# Exploring a minibinder's interface with a WYL domain protein

The target is a WYL domain-containing protein from Methylococcales.

Target sequence: MELTDYIASNRAVAEAVCQRLAHEIDKLGLSATVTYPQYEGSSFELIKDPYTGQQNLCCYWFDQHKRHRLGRLQFNSDGSFYAEYDVSQPHPTKKKWFIESVTAWGQADNMKAEAKLLPMAQ

Starting binder sequence: QLSFNFSDEEIKRLAAIFAKEIEAIVAKKGKPPDLDSVNDFLDKPFPGGSVELQRVRGRLKFHILRLLQ

Modelled complex:
């Protein structure tokens, strides 16, 4: 099975994952403009799973200059997936940025997601 | 069967070890830790695998970033 076949066969689930991640990002209530994950704009590769030997489709998201990885979505051969997407926000009290990771995982028919906000202060 | 149910205490302890290793790696390169450094480091012990294993990666990443930020 070729890379393009894996990309096509996982599209419906991947789009649902991207929608769920966008929903969880919106729930964070972030004030700055964020980039949302999109399946069409990602980079793809097949990675041999170190435990099963099966080929897994991996999708990576990068920033606008394609220099920094924003996230990753992996589809396993058993139909499960794991997605992670990082959003960068200015730190409320320091001259630096901080990262919140939004995750989604499970099966197409039983998707779970989580967003964690770094405690702002003290 | 193999268990991936690390306690929060175990995750925090391992995250502290990894944060120090990441700081050492980036210091040799003359740059501060960044998100790419954390992701690149974690991809080695967690190149893929089950959802449970990838969830452990995510938990470690959260605590590593807290220590480095």
């Amino acid at each position: 099975m070729e890379l393009t076949d894996y990309i096509a066969s996982n599209r419906a689930v991947a789009e649902a994952v991207c929608q769920r991640l966008a929903h969880e990002i919106d729930k964070l209530g972030l004030s700055a403009t964020v980039t949302y994950p999109q399946y069409e704009g990602s980079s793809f590769e097949l990675i041999k799973d170190p435990y099963t030997g099966q080929q897994n489709l991996c999708c990576y998201w990068f920033d606008q200059h394609k220099r920094h990885r924003l996230g990753r979505l992996q589809f396993n051969s058993d139909g499960s997936f794991y997605a992670e997407y990082d959003v960068s926000q200015p730190h409320p009290t320091k001259k630096k940025w901080f990262i919140e990771s939004v995750t989604a995982w499970g099966q197409a028919d039983n998707m779970k997601a989580e967003a964690k906000l770094l405690p702002m202060a003290q | 069967q193999l268990s991936f149910n690390f306690s929060d205490e175990e995750i925090k302890r391992l995250a502290a070890i990894f944060a120090k290793e990441i700081e050492a790696i980036v210091a040799k390169k003359g740059k501060p830790p960044d998100l790419d450094s954390v992701n690149d480091f974690l991809d080695k012990p967690f190149p893929g695998g089950s959802v449970e294993l990838q969830r452990v990666r995510g938990r470690l990443k959260f605590h590593i970033l807290r220590l480095l930020q």

All structures and binding outcomes here are computed predictions, and none comes from a laboratory measurement.

## Helices 2 and 3 and their connecting loop

The binder's L53, in helix 3, rests against the target's Y51. How would L to K at position 53 change the interaction?

It likely wouldn't change predicted binding, so the starting design remains the parent sequence. The lysine only grazes the target's D49 and Y51, suggesting that leucine's packing here contributes little.

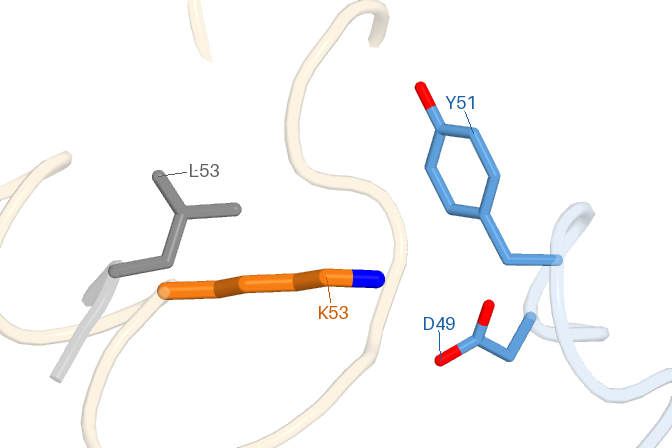
L to K at position 53 near the target's D49 and Y51, with the old side chain gray, the new one orange and target residues blue. Dashes in these pictures mark polar contacts in a single prediction; the text goes by what most predictions agree on, which may be fewer bonds.

The binder's Q54, also in helix 3, packs against the target's Q74 and Y82. Should Q to N at position 54 be a priority?

There is no particular reason, as predicted binding holds steady. Asparagine keeps the Y82 contact and hydrogen-bonds to the target's R72, which the binder's R57 now also touches. The shorter amide seems to trade contacts evenly.

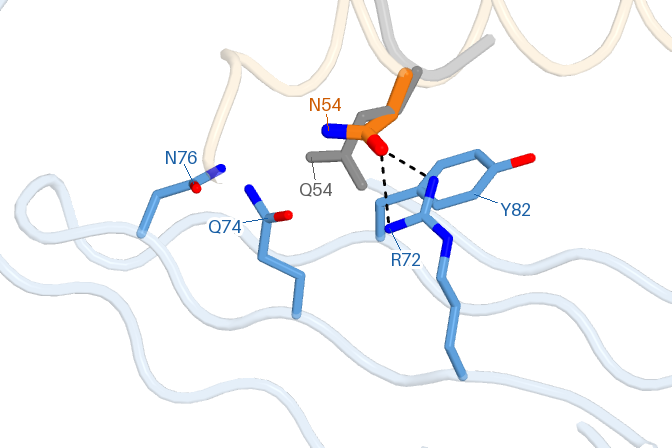
Q to N at position 54, with the target's R72, Q74, N76 and Y82.

In helix 2, the binder's D36 packs against the target's H68 and hydrogen-bonds to both H68 and the R69 backbone. Is D to E at position 36 a gain, a loss or neutral?

It is predicted to be neutral. The longer glutamate barely reaches H68, and the binder's N39 loses contact with R69, so these interactions appear dispensable.

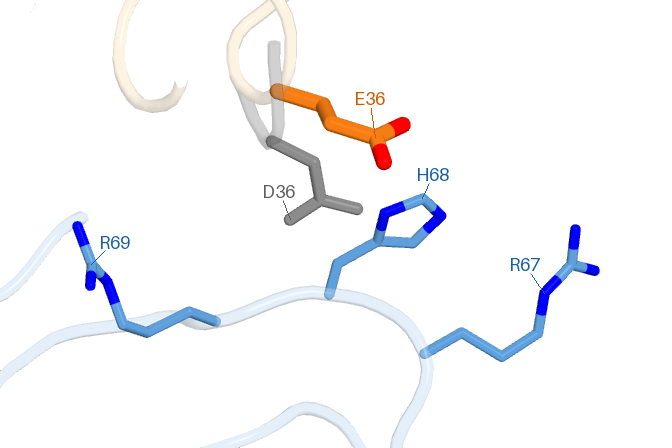
D to E at position 36, with the target's R67, H68 and R69.

The binder's Q54 still lies against the target's Q74 and Y82. How does the variant with Q to Y at position 54 compare with the parent sequence?

Its predicted affinity falls far short, and the edit is dropped. No reliable bound arrangement emerges. Since glutamine and asparagine both fit, the aromatic ring may be too bulky.

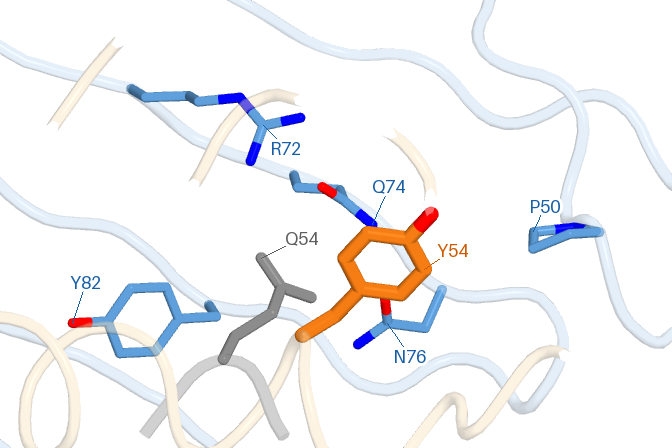
Q to Y at position 54, with the target's P50, R72, Q74, N76 and Y82.

The binder's G49, in the loop before helix 3, hydrogen-bonds through its backbone to the target's D49. After G to L at position 49, does the binder hold on more or less avidly?

Less avidly, the prediction says, so glycine stays. The binder shifts, and leucine only skims the target's P50 and Y51. Binder residues 57 and 58 gain contacts with the target's Y82, but D36 loses its bond to the target's R69, and V51 and L53 leave the target's W105 and Y51. The loop may need glycine's small size or backbone freedom.

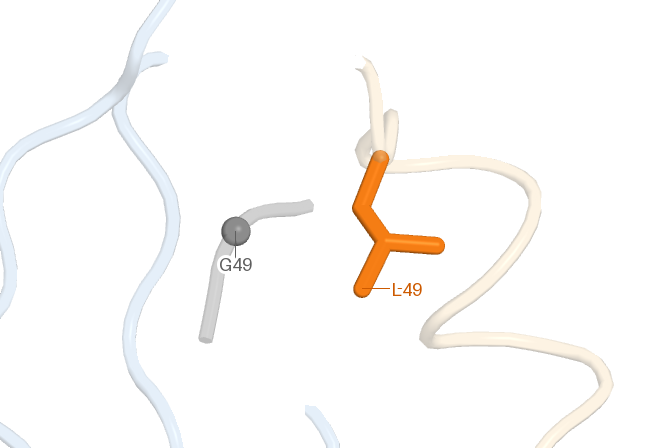
G to L at position 49, with the old binder laid onto the new pose and no target residue near enough to draw.

## Helix 2 at R69 and the face of helix 3

The binder's N39, in helix 2, packs against the target's R69. How would N to L at position 39 affect the interaction?

The modelled effect is negligible. Leucine also lies against R69, so that contact apparently needs no amide.

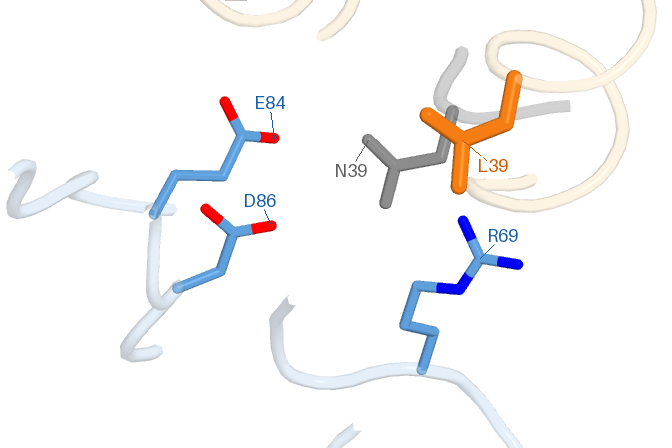
N to L at position 39, with the target's R69, E84 and D86.

With the same asparagine still against the target's R69, is N to H at position 39 worth prioritizing?

Not especially, since computed binding is unchanged. Histidine keeps the packing, while the binder's D36 loses its bond to the R69 backbone, again at no evident cost.

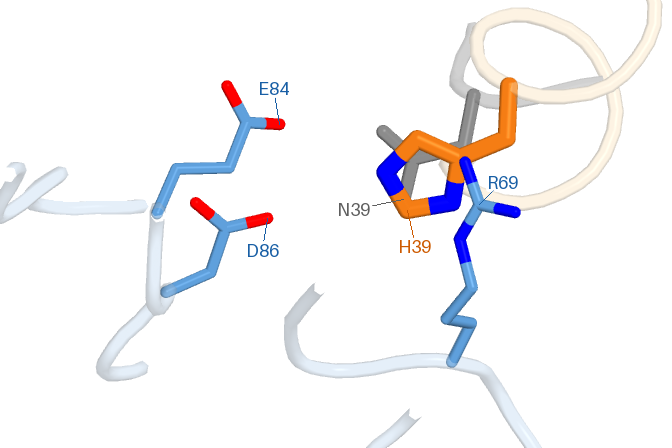
N to H at position 39, with the target's R69, E84 and D86.

Near the end of helix 3, the binder's L65 touches the target's I99. Does L to I at position 65 count as gain, loss or neutral?

The prediction is neutral. Isoleucine settles against the target's L118 and P119 instead, probably exchanging one hydrophobic contact for an equivalent one.

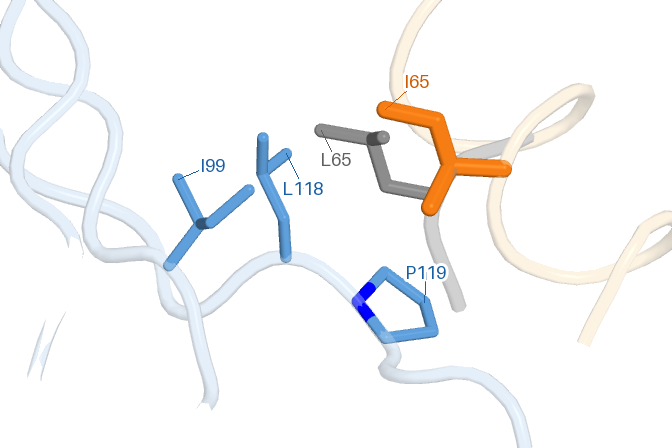
L to I at position 65, with the target's I99, L118 and P119.

The binder's F62, in helix 3, lies against the target's K116. How does F to D at position 62 measure up to the parent sequence?

The two match closely in predicted affinity. Aspartate forms a salt bridge with K116. Lysine offers both a hydrocarbon stem and a charged tip, which may explain why either partner serves.

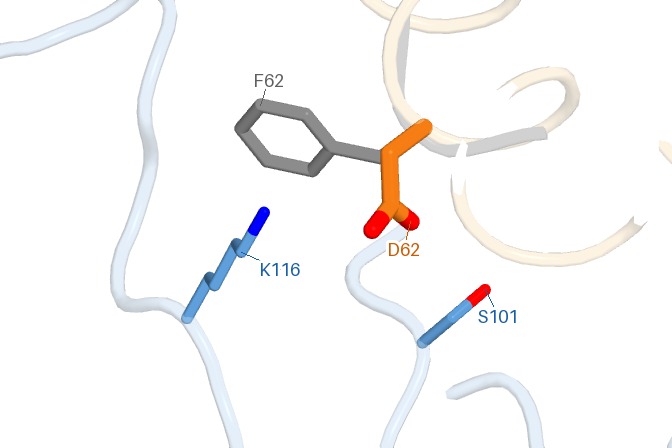
F to D at position 62, with the target's S101 and K116.

Early in helix 3, the binder's V51 packs against the target's W105. Does V to L at position 51 make binding more or less avid?

Apparently neither, as modelled. Leucine adds the target's S80 and Y82, and the binder's L65 and Q69 reach the target's M120 and P119. However, the salt bridge from the binder's R55 to the target's E114 disappears, perhaps offsetting the gains.

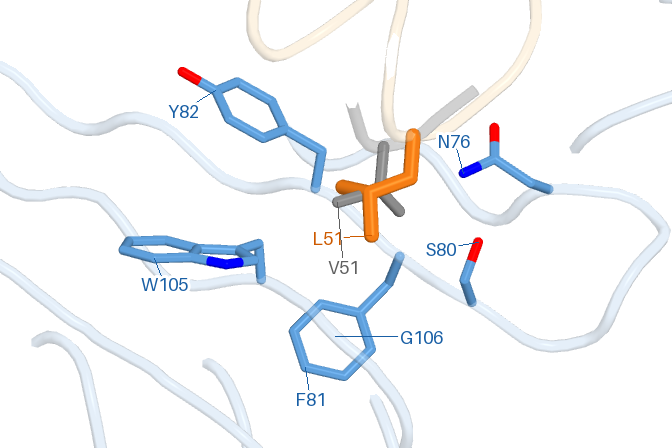
V to L at position 51, with the target's N76, S80, F81, Y82, W105 and G106.

Back in helix 2, the binder's N39 rests on the target's R69. What would N to D at position 39 do to the interaction?

It is predicted to strengthen it, and this variant becomes the parent sequence. The contacts do not explain why: aspartate gives up the R69 packing and sits near the target's like-charged E84. Because leucine and histidine make no difference, a broader attraction to nearby arginines is one possibility.

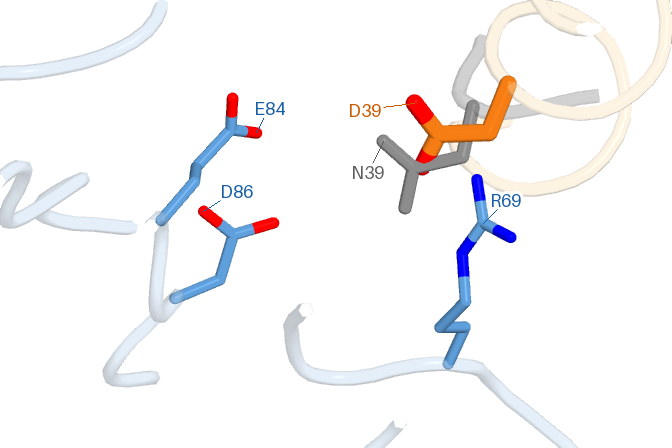
N to D at position 39, with the target's R69, E84 and D86.

In this parent sequence, the binder's L65 packs against the target's L118 and P119. Should L to E at position 65 be prioritized?

No, predicted binding falls sharply, and leucine stays. Glutamate lies near the target's acidic D86, and the binder's F62 loses contact with P119. Lost hydrophobic packing and charge repulsion probably both contribute.

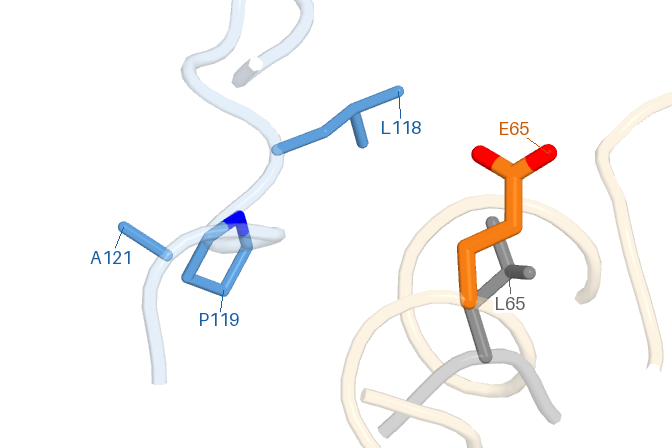
L to E at position 65, with the target's L118, P119 and A121.

Starting again from leucine against the target's L118 and P119, is L to F at position 65 a gain, a loss or neutral?

It is a predicted loss and is set aside. Phenylalanine packs against the target's I99 and L118, but not P119. With isoleucine tolerated earlier, the site seems to prefer a medium-sized aliphatic group to a ring or a charge.

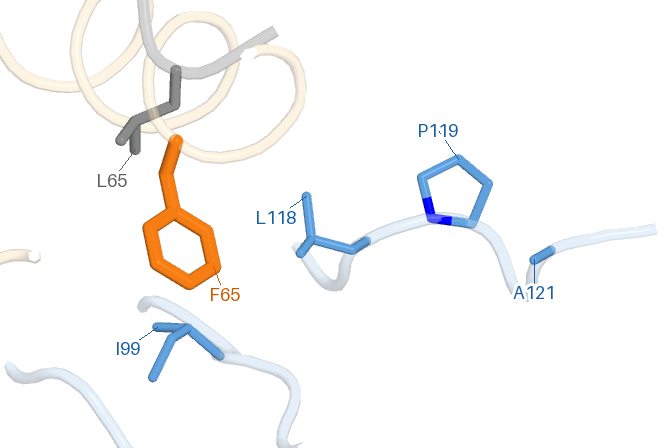
L to F at position 65, with the target's I99, L118, P119 and A121.

## Helix 1, the loops and the middle of helix 3

The binder's P32, in the loop before helix 2, has no consistent target contact. How does P to Y at position 32 compare with the parent sequence?

Expected affinity is much the same, and tyrosine finds no lasting partner either. Elsewhere, the binder's G49, Q54 and L65 gain contacts with the target's D49, Q74 and M120, while the binder's Q69 loses a bond to the M120 backbone, with no apparent net effect.

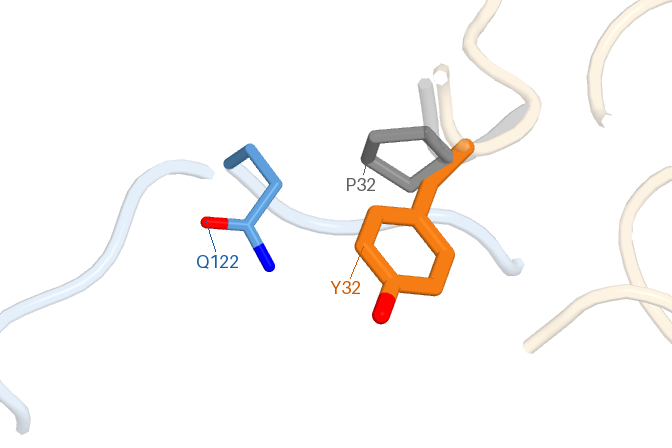
P to Y at position 32, with the target's Q122.

The binder's I17, in helix 1, also lacks a steady target contact. After I to E at position 17, is binding more or less avid?

Neither, by prediction. Glutamate stays clear of the interface too, which probably explains the indifference.

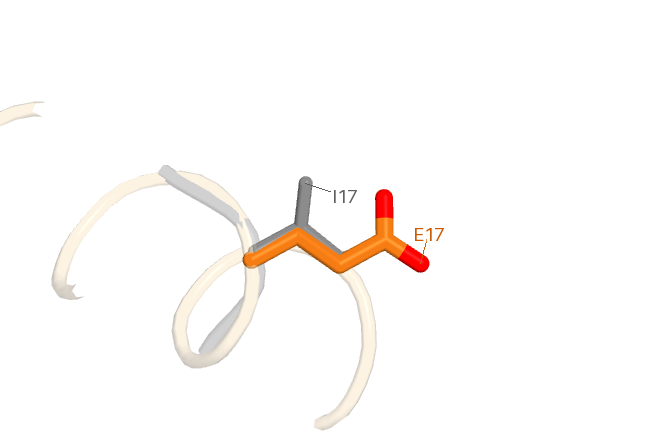
I to E at position 17, with no target residue near enough to draw.

Midway along helix 3, the binder's G58 just brushes the target's Y82. How would G to F at position 58 change the interaction?

It would strengthen predicted binding, and the edit joins D39 in the parent sequence. The ring packs against the target's E84, S101, T103, K116 and L118. The binder's R55 gains a hydrogen bond to the target's T103, and the binder's L65 reaches the target's M120, although Q69 loses its bond there. Phenylalanine likely fills space that glycine leaves empty over the target's strands.

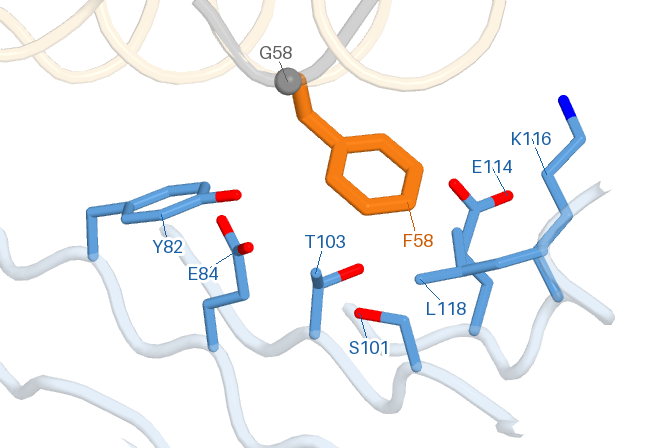
G to F at position 58, with the target's Y82, E84, S101, T103, E114, K116 and L118.

Near the binder's N-terminus, L2 packs against the target's Y51. Does L to F at position 2 deserve priority?

Not particularly, because predicted binding stays level. The ring hardly meets Y51, suggesting that this contact is peripheral.

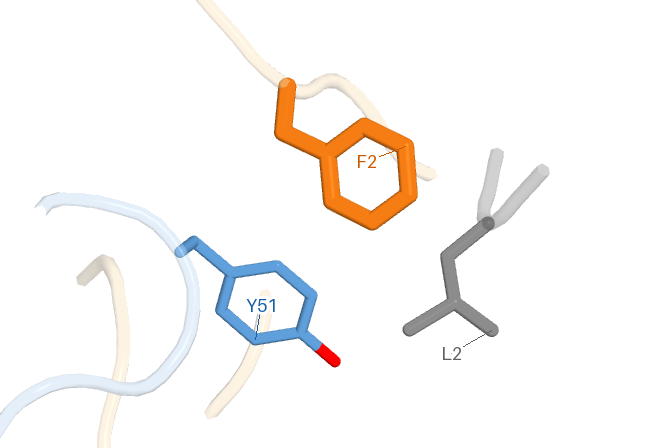
L to F at position 2 near the target's Y51, with the old binder laid onto the new pose.

In the loop before helix 3, the binder's P47 touches the target's P50. Is P to L at position 47 a gain, a loss or neutral?

It is a predicted gain and enters the parent sequence. Leucine packs against the target's I47 and R72. New backbone hydrogen bonds link the binder's G48 to the target's N56 and Q74, and the binder's G49 to the target's N76. Removing proline's constraint may let the loop settle closer, while leucine adds hydrophobic contact.

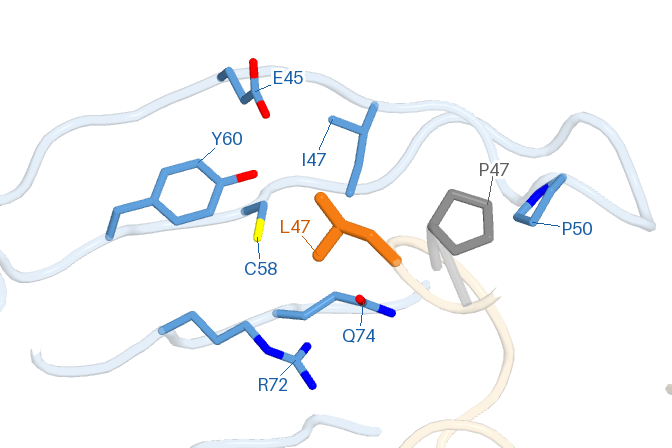
P to L at position 47, with the target's E45, I47, P50, C58, Y60, R72 and Q74.

At the binder's C-terminus, Q69 rests on the target's P119. How does Q to N at position 69 compare with the parent sequence?

It matches closely in computed affinity, so glutamine stays. Asparagine touches the target's M120 instead, apparently an even exchange.

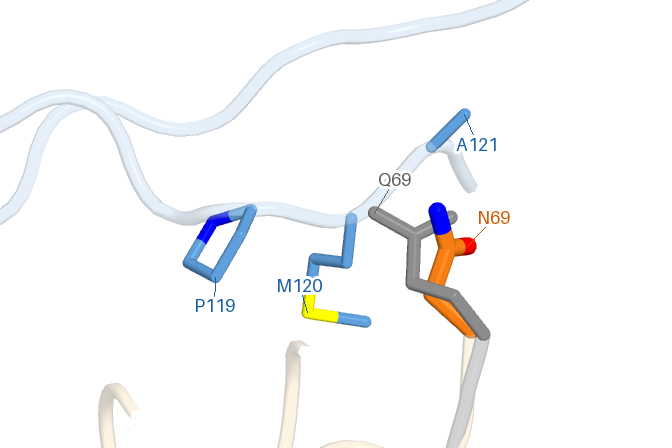
Q to N at position 69, with the target's P119, M120 and A121.

## The assembled interface

The best design carries N to D at position 39, G to F at position 58 and P to L at position 47. Its modelled interface is confident, and it is predicted to bind far better than the starting design.

Final binder sequence: QLSFNFSDEEIKRLAAIFAKEIEAIVAKKGKPPDLDSVDDFLDKPFLGGSVELQRVRFRLKFHILRLLQ

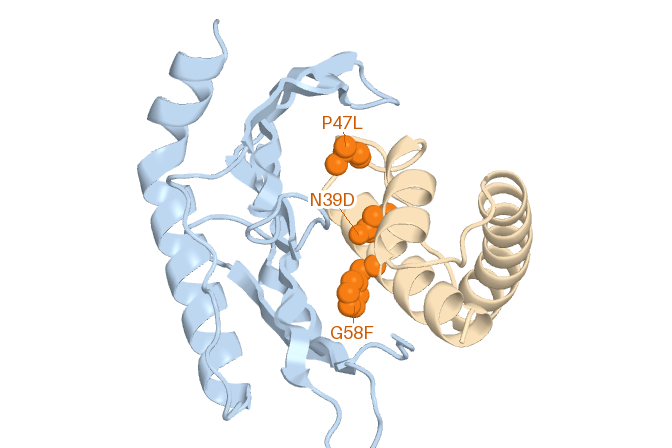
The whole final complex, with the target pale blue, the binder pale orange and side chains that differ from the start as orange spheres.

The predictions favor a binder that lays helix 3 across the target's strands, with phenylalanine at position 58 covering the patch around the target's S101, T103 and L118. They favor leucine or isoleucine at binder position 65, near the target's L118 and P119, and a modest amide at 54, beside the target's R72 and Y82. In the preceding loop, they favor leucine at 47 and glycine at 49, with the backbone hydrogen-bonded to the target's N56, Q74 and N76. Aspartate is preferred at binder position 39, for uncertain reasons.

The final model also has salt bridges from the binder's D43, R55 and K61 to the target's R69, E114 and E84/D86, respectively, though these binder positions are untested. Binder positions 2, 17, 32, 36, 51, 53, 62 and 69 tolerate the edits tried. The predictions argue against leucine at 49, phenylalanine at 65 and, most strongly, tyrosine at 54 or glutamate at 65.